# Editing a helical minibinder against a mycobacterial anti-anti-sigma factor

The starting design is a 63-residue minibinder with two helices, and it has no reliably defined position on its target, an anti-anti-sigma factor from Mycobacteriaceae. All structures and binding outcomes here are computed predictions, with no experimental measurement behind them.

Target sequence: MSLSLTITTAGGSACLRVAGELDYQNTTELVTAVSQLITQQPAPTQIHLDFSELVFCDSAGLSGLLLVHRQTDQAGIELHLDQRPLVLDRLLHTTGTYEHLVTSVGRETATADPQGRNDTRPGETRVR

Starting design: NIEIRILKAMVRHLKDRIKYLKEELAKGPSELLERQIEEAYKTIKLIKKQIRIYAEEEAKANN

Structure prediction before any mutation:
């Protein structure tokens, strides 16, 4: 029971399919994979984590998602948690992380936050 | 910092779980309980490392 990560990139977006189990043994693999995407030239503007084949996630896995969220936020990259199974949504809700990770501010203030929104300075991507 | 609060709450819950598992283990030997306790300790170690990362980044941002 292990983690499988598959990366697909197109049009400024990267999709990272997260399949299997996300736990203390493999959380670092997820964090490393996202870190590598962030350092690409050019870096993606959006990273989509596809959880359609995720079957297990615990507190260690969630801690990895929090770190990934911080890293992408610091880099000004939108993070999307797509296709979340019930096991993940339940964990997000019971831990109080759903708003922070799913409805996160980098994308909710408006999907119309294009790169050039309102004279956007590179360090003005924003918080929330 | 909301991430630090969340991570600390997760550590607290894991510590409570370890306490419960140790009470169950005291009732008789169980390799399953010992493994669950070990995994919970390893998870706490991982999460505490992340708390330090967040705290260090917050300290730098305040300087």

Each variant is built from, and compared with, the best design so far, called the parent. Edits always refer to binder residues.

## 1. Ile47→Val

For the Ile47→Val variant, the interface with the target is predicted to be weaker. Valine keeps the branched, nonpolar character of this helix 2 residue but is one carbon smaller. Neither design has a dependable placement, so the loss cannot be traced to a contact.

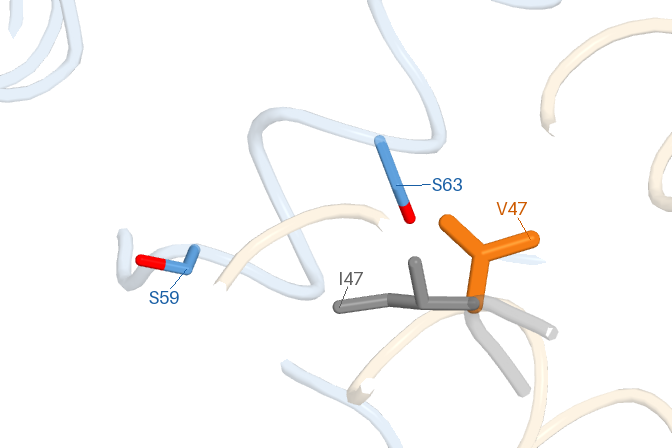
Ile47→Val near target Ser59 and Ser63, with the old side chain in gray, the new one in orange and target residues in blue. The close-ups each come from a single predicted structure, whose polar contacts are dashed; the description keeps to bonds found in a majority of the models.

## 2. Ile47→Ser

The Ile47→Ser variant is predicted to bind less tightly than the parent. Serine is small and polar, and the binder's position remains uncertain. Both replacements remove hydrophobic bulk, which tentatively suggests that position 47 benefits from it.

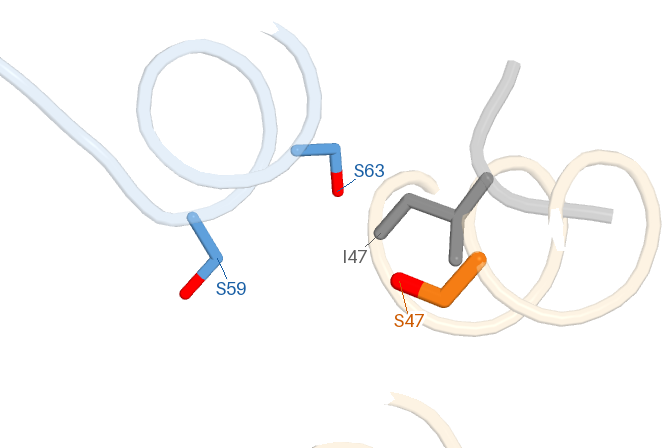
Ile47→Ser near target Ser59 and Ser63.

## 3. Tyr54→Leu

With Tyr54→Leu, affinity is expected to decrease. The edit exchanges an aromatic ring late in helix 2 for a smaller aliphatic group. The ring's broad surface may be useful, but neither design docks clearly enough to show how.

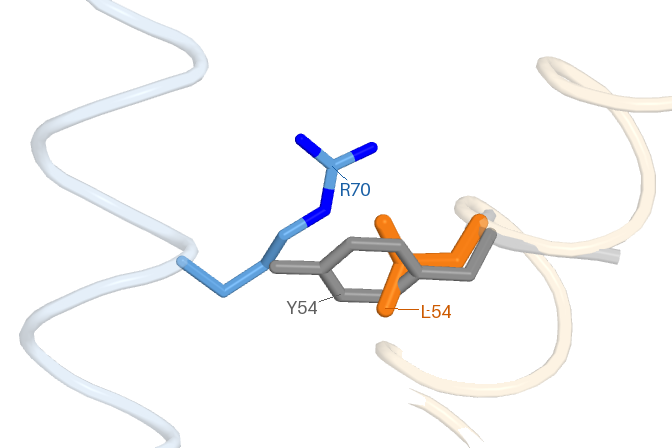
Tyr54→Leu near target Arg70, with the old binder laid onto the new pose.

## 4. Leu7→Gly + Tyr54→Phe

In this binder, Leu7→Gly + Tyr54→Phe reduces predicted binding. Glycine removes a side chain from helix 1 and generally destabilizes helices, while phenylalanine drops only the tyrosine hydroxyl. No settled pose appears, and the two effects cannot be separated.

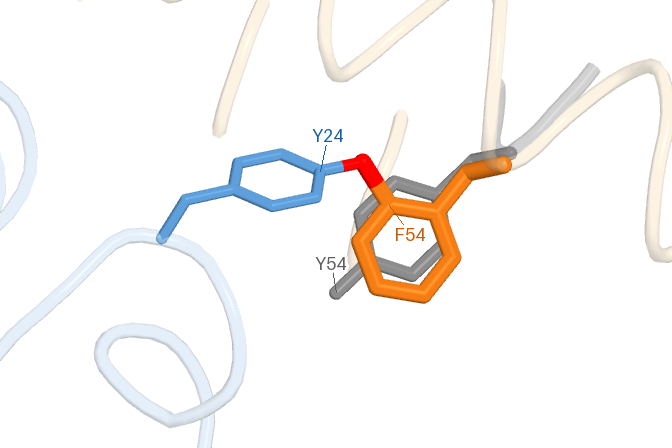
Tyr54→Phe and target Tyr24, with the old binder laid onto the new pose.

## 5. Leu7→Phe + Lys42→Ile

With Leu7→Phe + Lys42→Ile installed, the design is expected to be an inferior binder. Helix 1 gains an aromatic ring, and helix 2 trades a flexible, charged residue for a branched hydrophobe. Docking stays unresolved, so contacts offer no explanation. The starting design remains the parent.

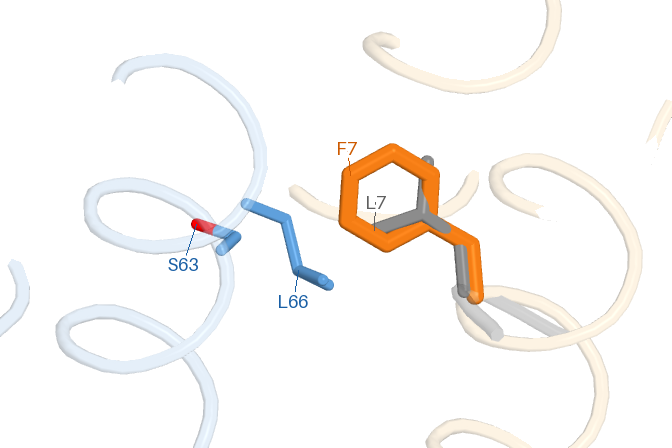
Leu7→Phe near target Ser63 and Leu66, with the old binder laid onto the new pose.

## 6. Ile6→Leu

For the Ile6→Leu variant, the modelled interface is stronger. The binder now takes up a defined position, with Leu6 of helix 1 resting against target Thr97 and His100.

The two residues are isomers, but leucine branches one carbon farther from the backbone and is more favorable in a helix. Its shape, its helix preference or both may account for the gain. This variant becomes the parent.

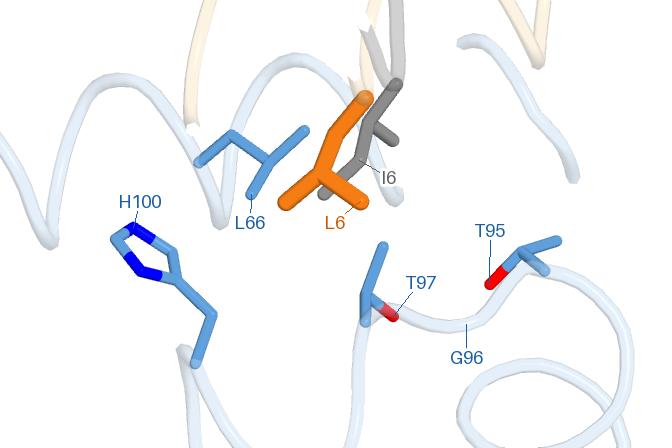
Ile6→Leu among target Leu66, Thr95, Gly96, Thr97 and His100.

## 7. Leu46→Trp + Gln50→Ser

The Leu46→Trp + Gln50→Ser variant is predicted to bind more weakly than the parent. In the parent's helix 2, Leu46 lies against target Tyr24 and Ala60, while Gln50 touches target Ser63 and hydrogen-bonds to its side chain and backbone. The variant loses this defined pose. Tryptophan may be too bulky, or serine may fail to engage Ser63; neither edit is tested alone.

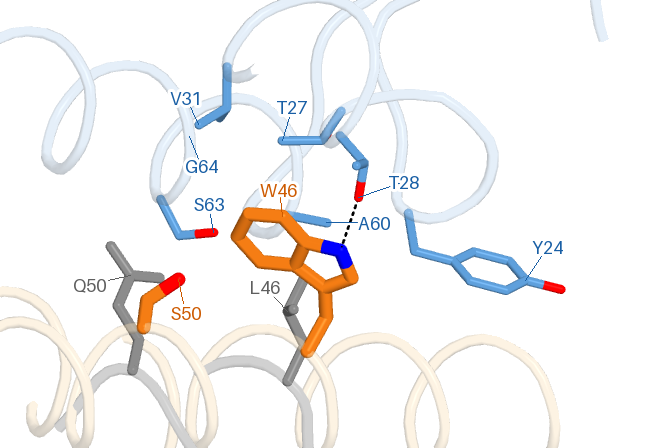
Leu46→Trp + Gln50→Ser near target Tyr24, Thr27, Ala60 and Ser63.

## 8. Glu57→Asp

With Glu57→Asp, the computed affinity falls. Glu57, near the end of helix 2, forms a salt bridge with target Arg70, whereas aspartate only grazes that residue. The charge is unchanged but the side chain is one methylene shorter, so reach appears to matter.

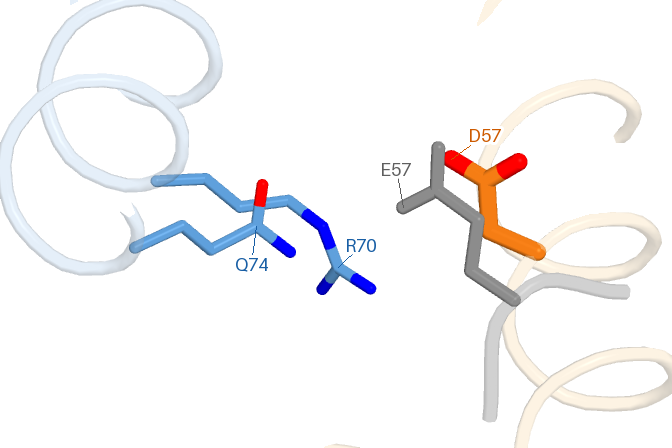
Glu57→Asp near target Arg70 and Gln74.

## 9. Leu6→Phe

In this binder, Leu6→Phe sharply reduces predicted binding. Leucine fits against target Thr97 and His100, but with phenylalanine the binder no longer has a reliable position. The rigid ring is probably too large or the wrong shape, and hydrophobicity alone seems insufficient here.

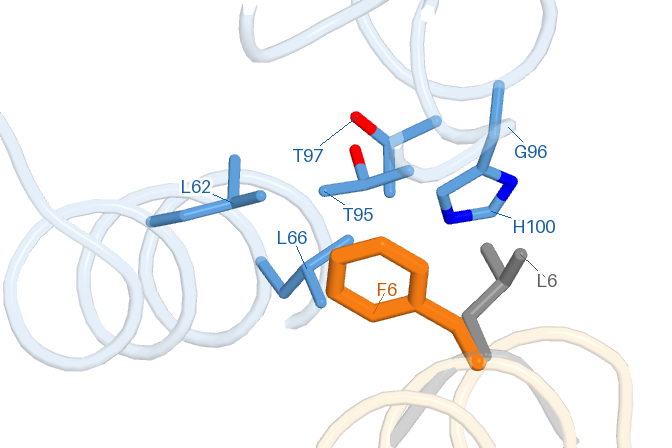
Leu6→Phe near target Leu66, Thr97 and His100, with the variant laid onto the earlier design's pose.

## 10. Ile2→Met + Met10→Phe

With Ile2→Met + Met10→Phe installed, the design is expected to be a far inferior binder. In the parent's helix 1, Ile2 only brushes target His100, while Met10 nestles against target Ser59, Leu62 and Ser63. The variant's placement becomes uncertain. Crowding by Phe10 is plausible given how closely methionine sits, although Met2 may contribute.

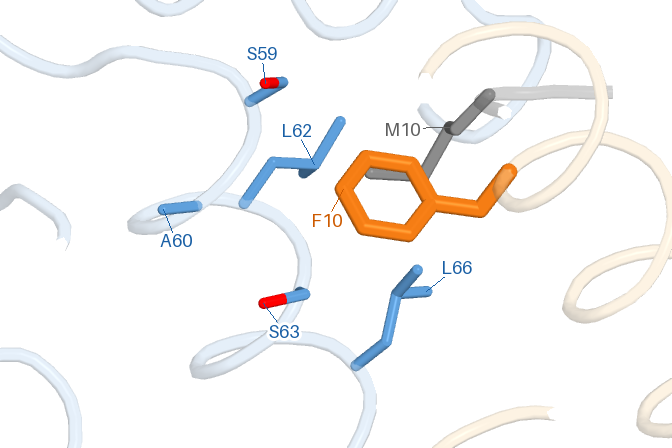
Met10→Phe near target Ser59, Leu62 and Ser63.

## 11. Glu57→Thr

For the Glu57→Thr variant, the computed interface is much weaker. The parent's salt bridge to target Arg70 gives way to a model without clear docking. Threonine is short, uncharged and poorly suited to helices. Together with the aspartate result, this suggests that position 57 needs a longer side chain.

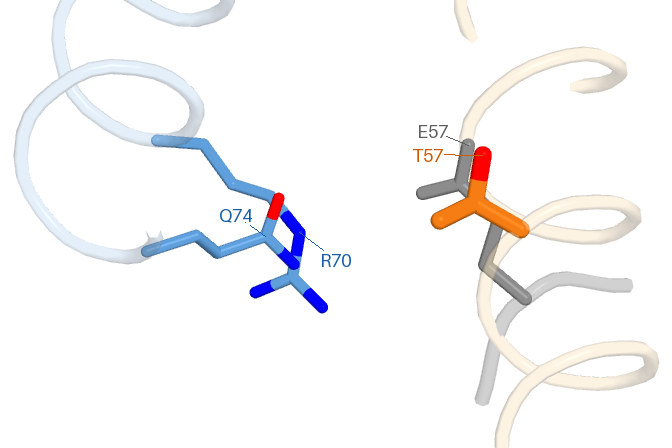
Glu57→Thr near target Arg70 and Gln74.

## 12. Tyr54→Phe + Glu58→Asp

The Tyr54→Phe + Glu58→Asp variant is expected to bind more tightly than the parent. Phe54 lies against target Leu67 and Arg70, as tyrosine does, and binder Asp58 preserves the glutamate's salt bridge to target Arg70.

The partners are unchanged, so the contacts neither explain the gain nor assign it to one edit. They do suggest that the tyrosine hydroxyl is dispensable, and that aspartate can reach the arginine from position 58. Both edits are carried forward.

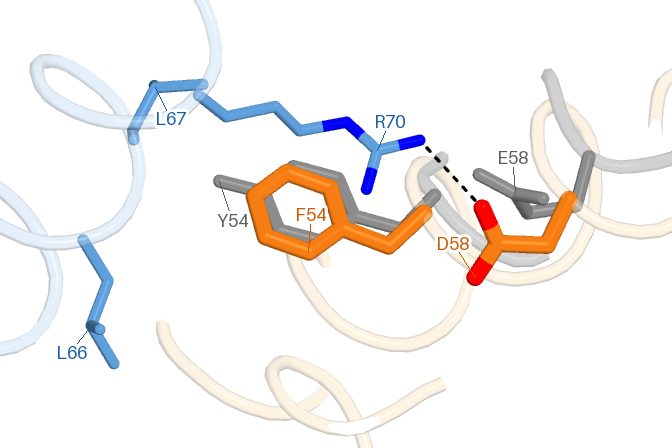
Tyr54→Phe + Glu58→Asp near target Leu66, Leu67 and Arg70.

## 13. Leu6→Gln

With Leu6→Gln, affinity is predicted to drop steeply. Glutamine still touches target Thr97 and adds a hydrogen bond to the backbone of target Gly96, but gives up target His100, which binder Ile2 now contacts. Binder Gln50 also loses its bond to the backbone of target Ser63. The new polar contact apparently cannot repay the loss of leucine's nonpolar fit.

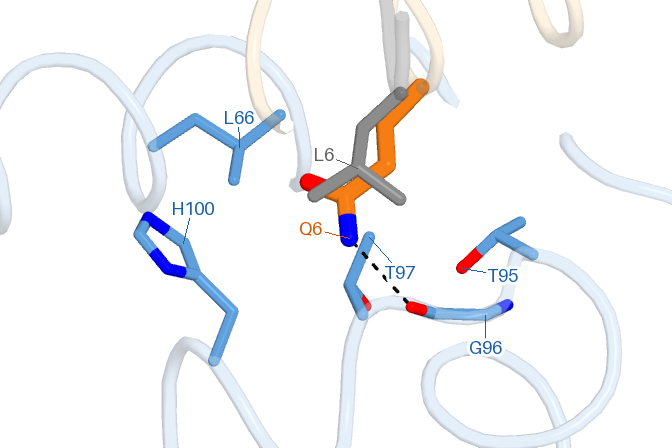
Leu6→Gln near target Gly96, Thr97 and His100.

## 14. Gln50→Asp

In this binder, Gln50→Asp boosts predicted binding. Aspartate keeps a hydrogen bond to target Ser63, gives up glutamine's backbone bond and packing there, and comes against target Leu67. A carboxylate is a good acceptor for a serine hydroxyl.

Elsewhere, binder Leu46 gains target Thr27 and binder Phe54 gains target Leu66. In helix 1, Leu6, Met10 and Leu14 lose contact with target His100, Ser63 and Ser59, respectively. The shorter residue may let helix 2 settle more favorably at some cost to helix 1. This variant becomes the parent.

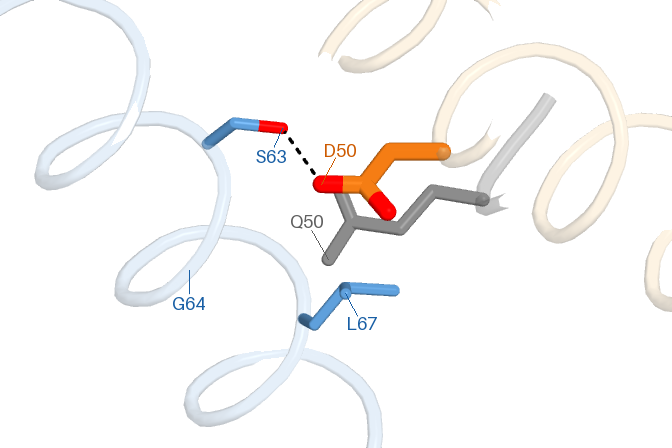
Gln50→Asp near target Ser63, Gly64 and Leu67.

## 15. Met10→Leu + Ile47→Val

With Met10→Leu + Ile47→Val installed, the design is expected to be a poorer binder. Leu10 retains methionine's contacts with target Ser59, Leu62 and Thr95. Ile47 sits firmly against target Ser59, whereas valine only skims Ser59, Ala60 and Ser63. Binder Leu6 also loses target Gly96. Looser packing at position 47 agrees with variant 1, but either edit could be responsible.

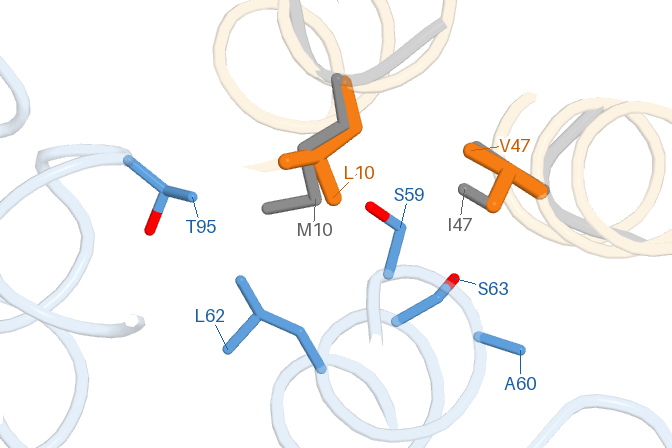
Met10→Leu + Ile47→Val near target Ser59, Leu62 and Thr95, with the old binder laid onto the new pose.

## 16. Met10→Leu

For the Met10→Leu variant, the predicted interface is weaker. Both side chains meet target Ser59, Leu62 and Thr95, so the contacts do not explain the difference. Flexible, unbranched methionine may conform to this surface better than leucine or phenylalanine. This edit is unfavorable even alone, leaving valine's share in variant 15 uncertain.

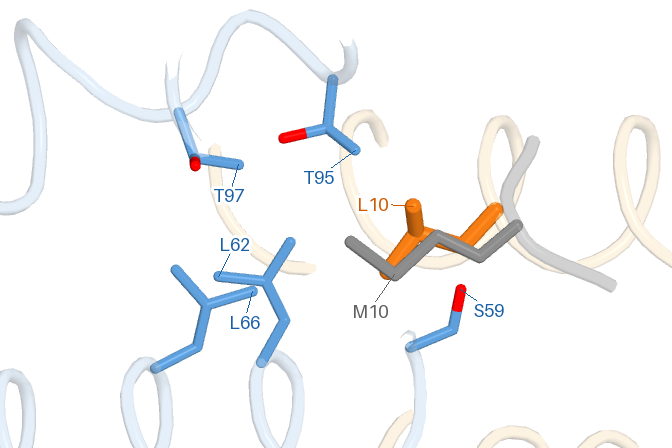
Met10→Leu near target Ser59, Leu62 and Thr95.

## 17. Glu39→Arg + Glu57→Gln

The Glu39→Arg + Glu57→Gln variant is predicted to bind more strongly than the parent. Early in helix 2, Glu39 only leans on target Tyr24. Arginine keeps that contact and adds salt bridges to target Asp23 and Asp58, placing a positive charge beside acidic loops that would tend to repel glutamate.

Gln57 replaces the salt bridge to target Arg70 with a hydrogen bond. It retains glutamate's length, consistent with reach mattering more than charge there. Arg39 is the more obvious source of the gain, but neither edit is isolated. Both are kept.

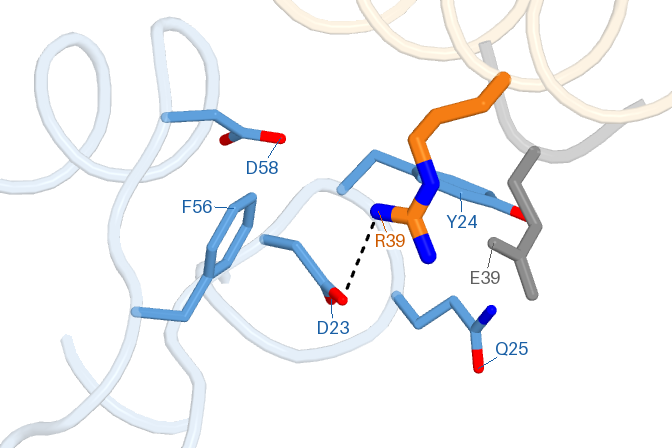
Glu39→Arg near target Asp23, Tyr24 and Asp58.

## The resulting design

Variant 17 is the best overall, carrying Ile6→Leu + Glu39→Arg + Gln50→Asp + Tyr54→Phe + Glu57→Gln + Glu58→Asp. It is predicted to bind far better than the starting design, through a confidently modelled interface.

Final design: NIEIRLLKAMVRHLKDRIKYLKEELAKGPSELLERQIERAYKTIKLIKKDIRIFAEQDAKANN

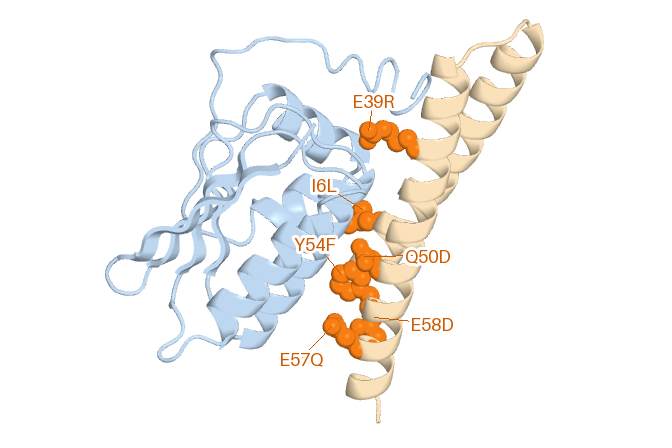
The final complex, with the target in pale blue, the binder in pale orange and side chains that differ from the start as orange spheres.

## What the target favors

The predictions favor closely fitted nonpolar side chains at the center of the interface. On binder helix 1, leucine is preferred at position 6, against target Gly96 and Thr97, and methionine at position 10, against target Ser59, Leu62 and Thr95. Binder Leu7 covers target Ser63 and Leu66. On helix 2, Leu46 meets target Tyr24, Thr27 and Ala60, Ile47 meets target Ser59, and an aromatic ring at 54 spans target Leu66, Leu67 and Arg70.

Complementary polar groups complete the modelled interface. Aspartate suits binder position 50, beside target Ser63, and arginine at 39 pairs with target Asp23 and Asp58. Target Arg70 takes salt bridges from binder Glu3 and Asp58, and a long polar partner at binder position 57.

The predictions disfavor isoleucine, phenylalanine or glutamine at binder position 6, leucine at 10 or 54, smaller residues at 47 and short ones at 57. Added aromatic bulk at 7, 10 or 46 also looks unpromising, although it is tested only alongside other edits.